# Mutations in a helical minibinder against a Curtobacterium DUF6966 protein

The starting design is a 63-residue helical minibinder directed at a DUF6966 domain-containing protein from Curtobacterium. It has no well-defined position on the target, so no contacts can be assigned to it. All structures and outcomes described here are computational predictions, not laboratory measurements.

Target sequence: MGKQPRTVSALLAEVRGAVDEVRTVAAAEHDSARQGAATWLDSVFADVGTRAELRAAAKLALGLWGGMGSFSDANTREDGAAIDRLGRALTRARRSWFVREG

Starting binder sequence: MSEEERFYRRLFRRLAEVFREELRRAKNEEARRSVRAQFYPFFLANGEDPEEIERLFEEVLRA

Co-folded model of the target and the binder:
Amino acid sequence: MGKQPRTVSALLAEVRGAVDEVRTVAAAEHDSARQGAATWLDSVFADVGTRAELRAAAKLALGLWGGMGSFSDANTREDGAAIDRLGRALTRARRSWFVREG
Amino acid sequence: MSEEERFYRRLFRRLAEVFREELRRAKNEEARRSVRAQFYPFFLANGEDPEEIERLFEEVLRA
Repeated sequence: MGKQPRTVSALLAEVRGAVDEVRTVAAAEHDSARQGAATWLDSVFADVGTRAELRAAAKLALGLWGGMGSFSDANTREDGAAIDRLGRALTRARRSWFVREG
Repeated sequence: MSEEERFYRRLFRRLAEVFREELRRAKNEEARRSVRAQFYPFFLANGEDPEEIERLFEEVLRA
């Protein structure tokens, strides 16, 4: 391991921040469907406190990228950046093999 | 069953309920197609059998 292990809390905060950004951009663009998705993602991560729970929530959320549905299709540059940020945060959360509980 | 798997199944059930509600709220075939396109790949990527996914769609449309 070349770098300090991240905590569950840190990765969760990154996910929640990315979800908030998606919500903010969706609200500015009056995209009610994407706002709803962001709210649903809030509920997915609401009770996450352990590594196992974080990995499970991330696995579920990454399913939104599994198809070429409307969620992954950006309408604007800002939309695309927010979606990409969320995708990266979820991927890191899913690959948290060496993450400490905390 | 592992903690991860137990938690995942709980979340997946929650997603399925959101999907059912969105389908129920759809007022026409265009809206239903959009909801299907949004959720179908997600169910498939998470290991659902295509036949079970179609059965879920049928249940919602019947209600």

Each variant is built from the incumbent, the best design up to that point, and compared with it. Mutated residues always belong to the binder, and their partners are identified as the target's.

## Binder helices 1 and 2

Variant 1 combines Glu4His in helix 1 with Gln38Phe and Phe42Leu in helix 2, none of which has known partners in the start. The set is predicted to be damaging. The binder still lacks a reliable placement, so contacts cannot explain the decline.

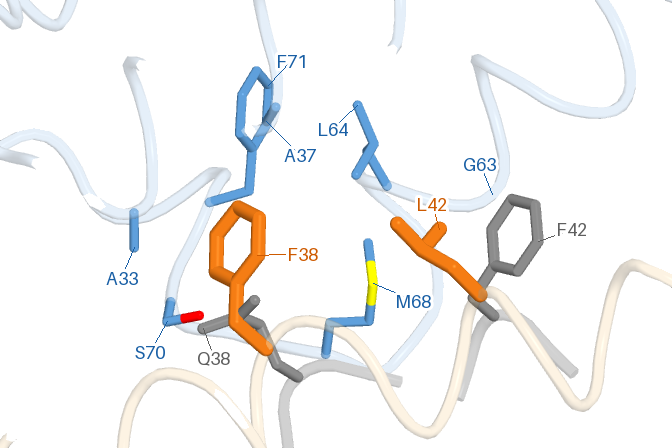
Gln38Phe and Phe42Leu near target Ala33, Leu64 and Phe71, with old side chains gray, new ones orange and target residues blue. Each close-up shows one of several predicted models, with close polar atoms joined by dashes; the text counts only contacts that most of the models share.

Variant 2 makes Phe7Tyr and Arg14Lys in helix 1, again without contacts to compare. The pair is predicted to be tolerated, with no real change, and the start remains the incumbent. Placement stays uncertain. One mutation keeps an aromatic ring and the other a positive charge, which may be why little happens.

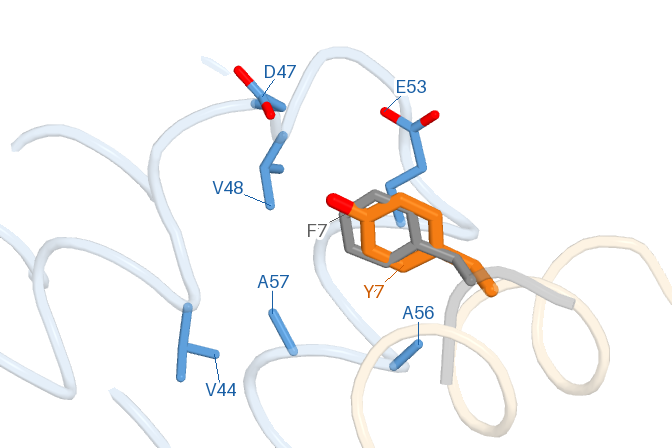
Phe7Tyr with target Val48, Glu53 and Ala56.

Variant 3 brings Glu4Trp and Leu15Met to helix 1 and Pro41Ser to helix 2 of the still unplaced start. The prediction marks this combination as damaging. No dependable binding mode emerges, and the cause cannot be traced to any one mutation.

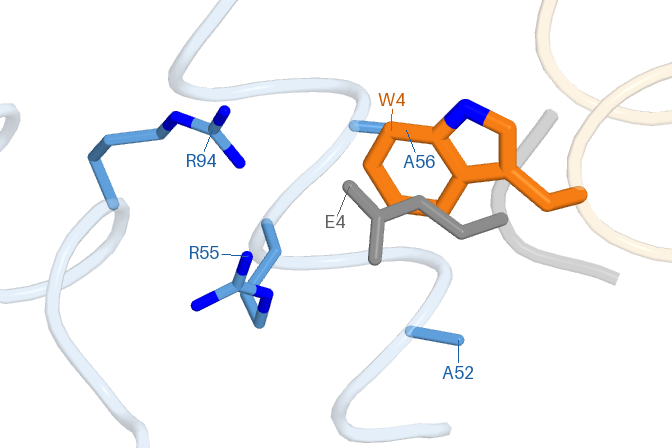
Glu4Trp with target Ala52, Arg55, Ala56 and Arg94.

Variant 4 changes two helix 1 residues with no assigned partners, through Leu15Ala and Glu22Gln. The pair is predicted to be advantageous and becomes the incumbent. The binder now takes a defined position, with Ala15 against target Trp40, while Gln22 makes no consistent contact. A small side chain at 15 may let the helix approach the bulky indole, although removing the charge at 22 could also contribute.

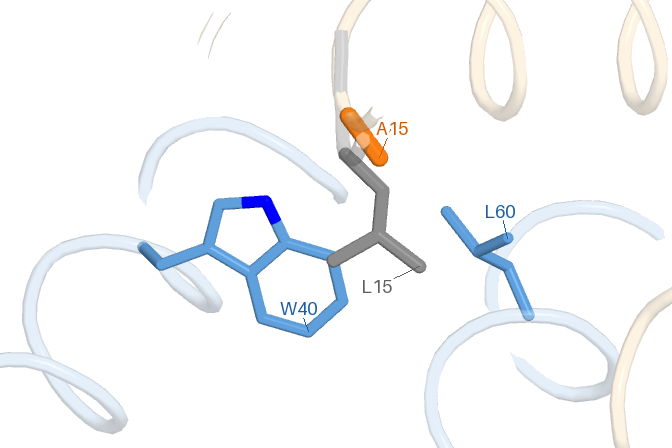
Leu15Ala with target Trp40 and Leu60.

## Helix 1 and the loop beyond helix 2

Variant 5 comprises Glu4Gln, Tyr8Glu and Phe39Met. Glu4 lies against target Ala52, Arg55 and Ala56 and forms salt bridges with target Arg55 and Arg94. Tyr8 covers target Ala56, Lys59 and Leu60, while Phe39, in helix 2, has no regular partner. The set is predicted to be severely damaging, and the defined placement disappears. Neutralizing Glu4 and putting a carboxylate on a largely nonpolar patch are both plausible causes.

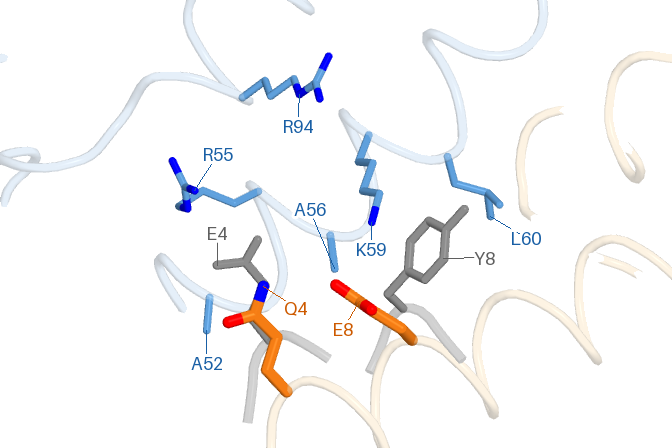
Glu4Gln and Tyr8Glu with target Arg55, Lys59, Leu60 and Arg94.

Variant 6 pairs Leu11Met with Arg14Asp. Leu11 rests on target Val44 and Ala57, and Arg14 forms a salt bridge with target Asp47. A strongly damaging effect is predicted, with no reliable docking. Aspartate would turn attraction to target Asp47 into repulsion, and flexible methionine may fit less snugly than leucine, but the two effects are not separated.

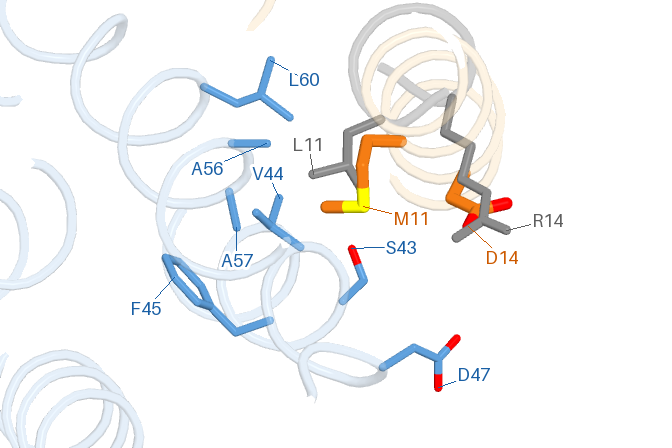
Leu11Met and Arg14Asp with target Val44, Asp47 and Ala57.

Variant 7 introduces Ser34Gln in helix 2 and Glu48Met and Asp49Thr in the following loop. Of the old residues, only Glu48 engages the target, through a salt bridge with its Lys59. This combination is predicted to be advantageous and is carried forward. None of the new residues holds a consistent contact, so contacts do not explain the gain. The salt bridge appears dispensable in this setting.

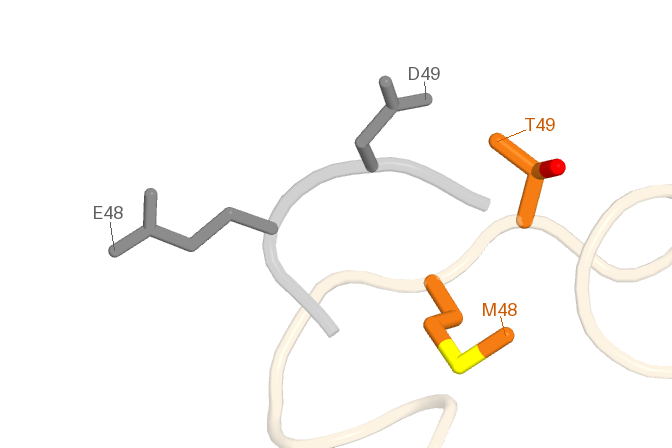
Glu48Met and Asp49Thr, with the old binder laid onto the new pose and no target residue close enough to draw.

Variant 8 carries Phe7Met and Pro41Leu. Phe7 sits against target Val48, Glu53 and Ala56, and Pro41, in helix 2, meets target Gly67. The pair is predicted to be highly damaging, and the binder can no longer be placed with confidence. Methionine lacks the flat face of the ring, while leucine may crowd the glycine-rich target loop. Either could be responsible.

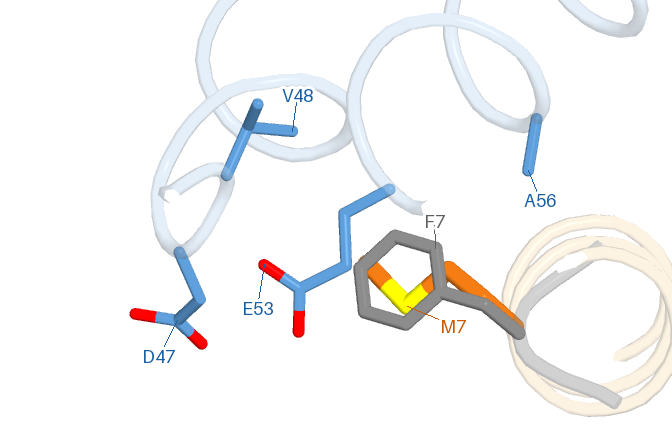
Phe7Met with target Val48, Glu53 and Ala56.

Variant 9 combines Glu3Ser and Phe7His. Glu3 hydrogen-bonds to target Thr50 and touches target Ala52, but lies near the like charge of target Glu53. Phe7 spans target Val48, Glu53 and Ala56. The predicted effect is damaging, though the binder stays docked. Ser3 only grazes target Ala52, His7 retains just target Glu53, and binder Phe42 loses target Leu64. Reduced packing probably outweighs any relief of charge repulsion.

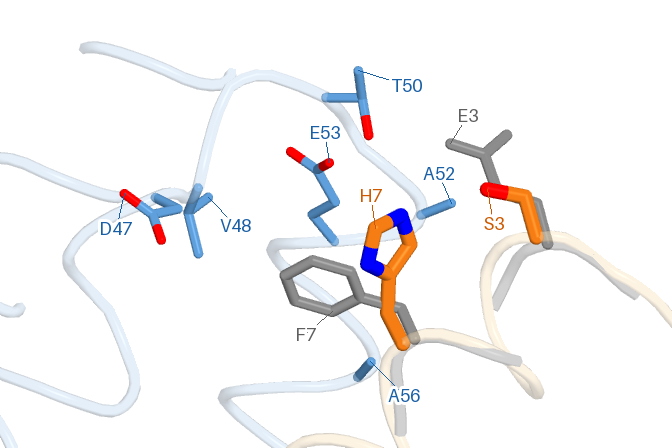
Phe7His and Glu3Ser with target Val48, Thr50, Ala52 and Glu53.

Variant 10 makes Glu4Asp, Phe7Val and Tyr8Arg. The old residues together cover the target from Val48 to Leu60, sharing its Ala56, and Glu4 pairs with target Arg55. Prediction finds the set severely damaging, with no stable placement. It removes both rings, shortens the acidic side chain and brings a positive charge near target Lys59, any of which could unseat the helix.

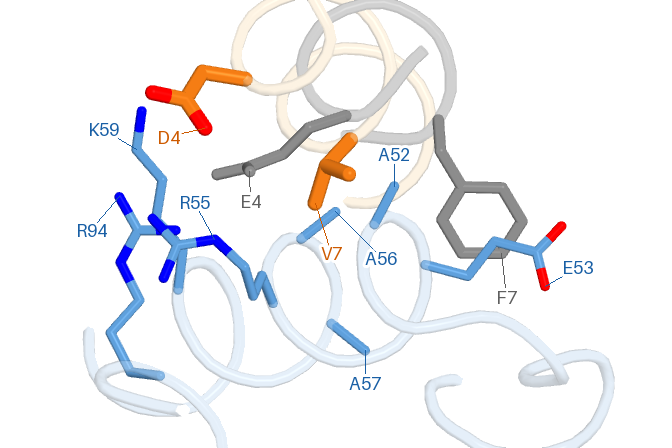
Glu4Asp and Phe7Val with target Glu53, Arg55 and Ala56, the variant being laid onto the earlier design's pose.

Variant 11 joins Tyr8Ile to Phe12Tyr. Both old rings contact target Leu60, and Tyr8 also reaches target Ala56 and Lys59. These mutations are predicted to be strongly damaging, leaving the position unresolved. Isoleucine probably covers less of the patch, and the added hydroxyl at 12 may suit a nonpolar neighbour poorly.

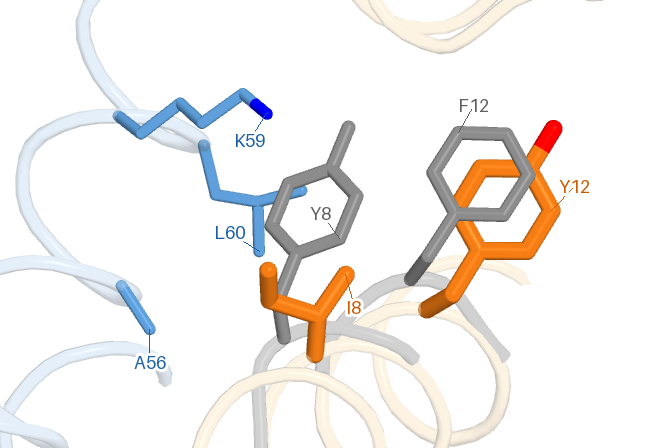
Tyr8Ile and Phe12Tyr with target Ala56, Lys59 and Leu60.

Variant 12 combines Tyr8Ala, Leu11Val and Phe12Tyr. The old side chains form a continuous face against target Val44, Ala56, Ala57, Lys59 and Leu60. Here the predicted result is highly damaging, and docking is lost. Shrinking positions 8 and 11 would be expected to leave gaps, although the share of each mutation is unknown.

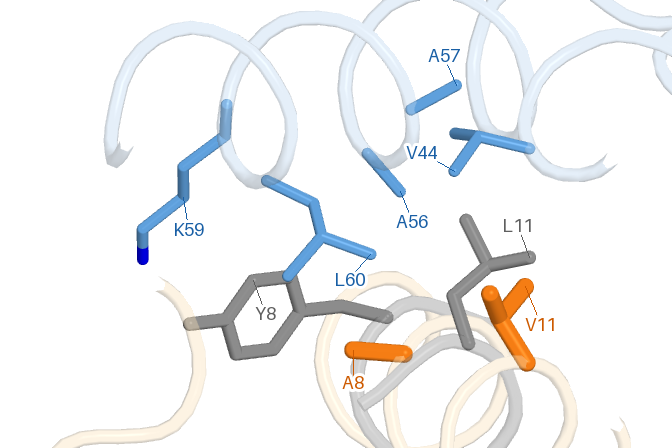
Leu11Val and Tyr8Ala with target Val44, Ala56, Ala57 and Leu60.

Variant 13 is Tyr8Leu alone, replacing the ring that lies across target Ala56, Lys59 and Leu60. It is predicted to be severely damaging, and the binder has no dependable placement. Hydrophobicity alone thus seems insufficient. A broad, flat side chain is probably needed, in keeping with the variants bearing Glu, Arg, Ile or Ala here.

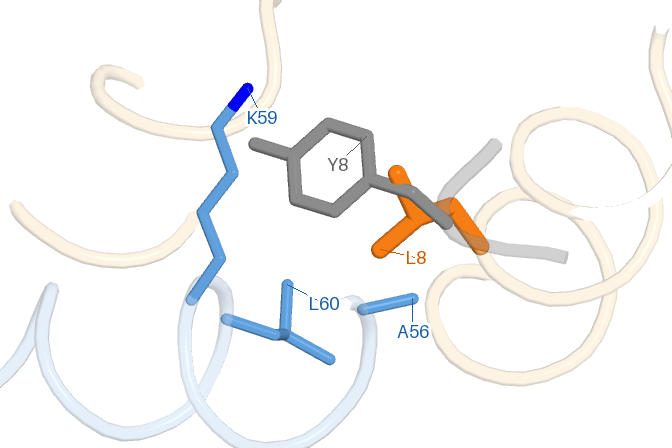
Tyr8Leu with target Ala56, Lys59 and Leu60.

## Helix 2 and the surface around target Trp40

Variant 14 pairs Val18Phe in helix 1 with Phe42Tyr in helix 2. Both old residues touch target Trp40, and Phe42 also meets target Leu60, Gly63 and Leu64. The pair is predicted to be damaging. Phe18 keeps target Trp40, Tyr42 keeps its partners except target Gly63, and binder Leu11 gains target Leu60. These modest shifts explain little, though added bulk at 18 or a poorly accommodated hydroxyl at 42 could be costly.

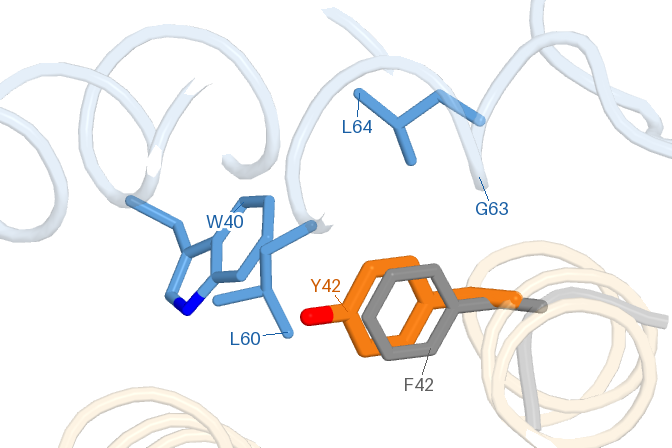
Phe42Tyr with target Trp40, Leu60, Gly63 and Leu64.

Variant 15 is Val35Leu, at a helix 2 position with no persistent target contact. The mutation is predicted to be advantageous and yields a new incumbent. Leu35 reaches target Ala33, the binder's Ala15 backbone hydrogen-bonds to target Trp40, and binder Gln22 meets target Gly36 and hydrogen-bonds to its backbone. Meanwhile binder Glu3 loses its hydrogen bond to target Thr50, and binder Pro41 and Phe42 lose target Gly67 and Leu64, respectively. The longer side chain appears to reseat the binder toward the target helix bearing Trp40.

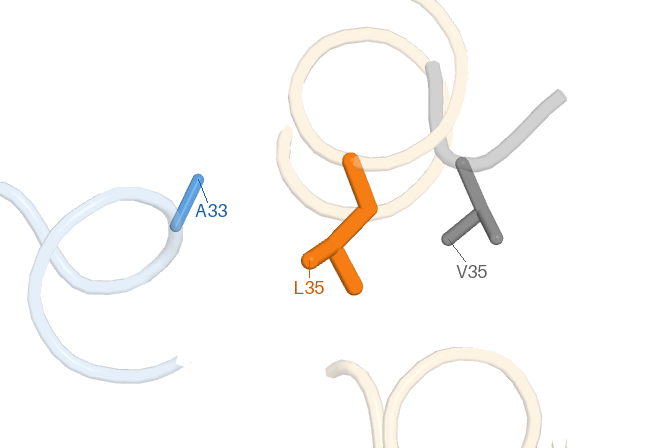
Val35Leu with target Ala33.

Variant 16 is Ala37Asp, where the binder's alanine only brushes target Gly69 and Ser70. It is predicted to be tolerated, without a clear gain, and is not retained. Asp37 makes the same glancing contact, suggesting an exposed rim position where a charge matters little.

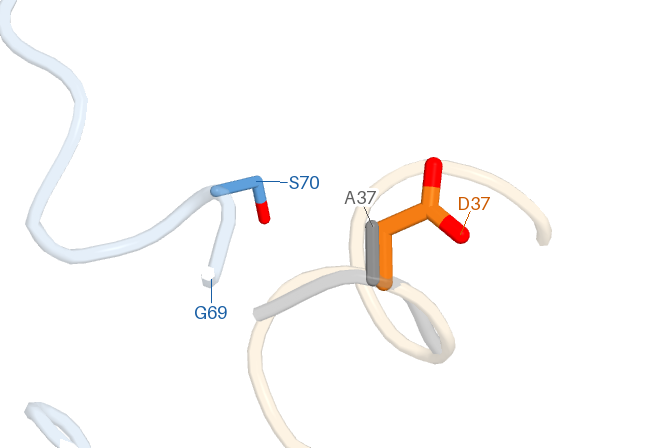
Ala37Asp with target Gly69 and Ser70.

Variant 17 comprises Phe12Ile, Gln34Arg and Phe42Tyr. Phe12 now only grazes target Leu60, as Gln34 does target Asp31 and Ala33. Phe42 sits against target Trp40, Leu60 and Gly63, with a backbone-to-backbone hydrogen bond to that glycine. The predicted outcome is strongly damaging, and the placement becomes uncertain. Tyr42 is shared with variant 14, which casts suspicion on its hydroxyl, but neither variant isolates it.

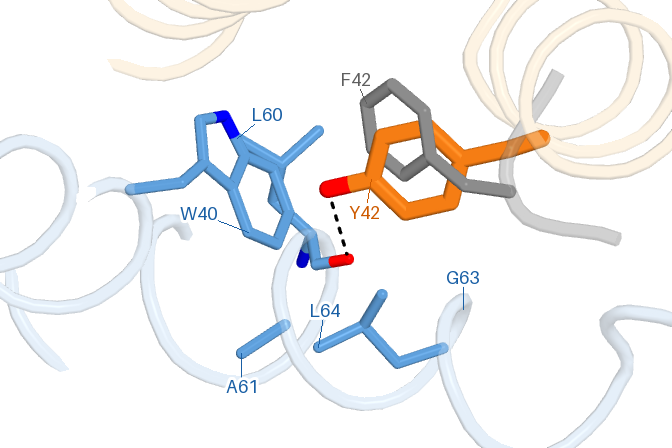
Phe42Tyr with target Trp40, Leu60, Gly63 and Leu64.

Variant 18 makes Gln38Ile and Phe42Trp. Gln38 lies against target Ala33 and Phe71, while Phe42 contacts target Trp40, Leu60 and Gly63. The pair is predicted to be advantageous and takes over as incumbent. Ile38 keeps both partners, and its backbone hydrogen-bonds to target Ser70. Trp42 adds target Leu64 and hydrogen-bonds to the backbone of target Leu60, although the backbone bond to target Gly63 is gone. Binder Val18 also gains target Ser43. Isoleucine plausibly suits its nonpolar neighbours, and the indole offers both more surface and a well-placed NH donor, but the credit cannot be divided.

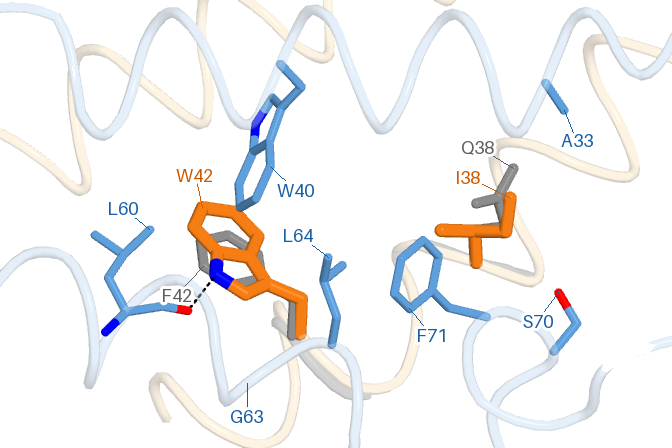
Gln38Ile and Phe42Trp with target Ala33, Trp40, Leu60, Leu64, Ser70 and Phe71.

Variant 19 combines Leu23Ile in helix 1 and Leu44His in helix 2, where neither leucine consistently touches the target. The pair is predicted to be tolerated, with essentially no change, and is not kept. The new residues also stay clear of the target, which probably accounts for the neutral result.

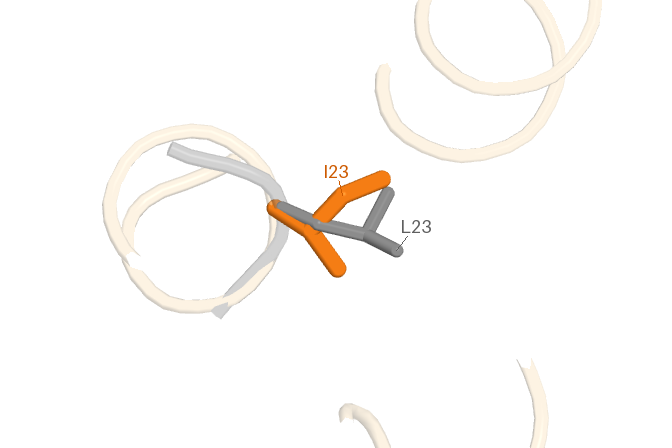
Leu23Ile, with no target residue close enough to draw.

## The resulting interface

The best design overall is variant 18, which carries Leu15Ala, Glu22Gln, Ser34Gln, Val35Leu, Gln38Ile, Phe42Trp, Glu48Met and Asp49Thr. It is predicted to be far better than the start, and its interface is modelled with confidence.

Final binder sequence: MSEEERFYRRLFRRAAEVFREQLRRAKNEEARRQLRAIFYPWFLANGMTPEEIERLFEEVLRA

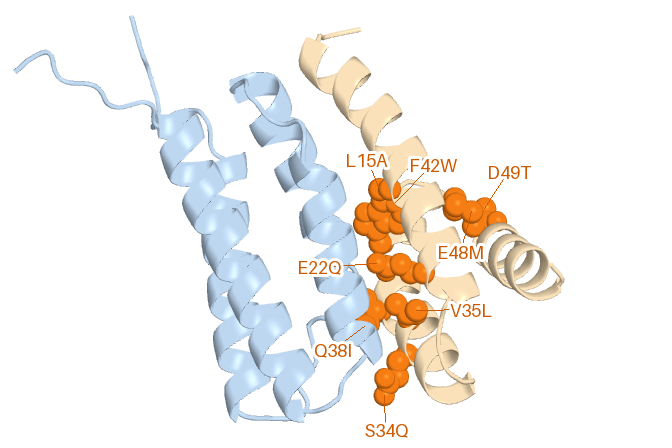
The whole final complex, with the target pale blue, the binder pale orange and side chains that differ from the start as orange spheres.

## What the target wants from a binder

The predictions favor a nonpolar face on helix 1, flanked by complementary charges. Binder Phe7 and Tyr8 lay aromatic rings around target Ala56, and binder Leu11 fits against target Val44, Ala57 and Leu60. The evidence is firmest for Tyr8, where a change to leucine alone abolishes the modelled docking. Binder Glu4 pairs with target Arg55 and Arg94, and binder Arg14 with target Asp47, although these charges are only ever altered alongside other mutations.

Around target Trp40, the favored design has compact side chains at binder positions 15 and 18, with Gln22 hydrogen-bonding to the backbone of target Gly36. On helix 2, the predictions favor Leu35 against target Ala33 and, as a pair, Ile38 beside target Phe71 and Trp42 among target Trp40, Leu60 and Leu64. Binder Phe39 adds packing on target Ala37, Trp40 and Leu64, and binder Pro41 lies against the glycine-rich target loop. Binder positions 23, 37 and 44 accept the substitutions tried.

The predictions argue most clearly against giving up the ring at binder position 8. On the weaker evidence of combined mutations, they also disfavor nonaromatic residues or histidine at 7, loss of glutamate at 4, replacement of Leu11, an acid at 14, extra bulk at 18, replacement of Pro41, and tyrosine at 12 or 42.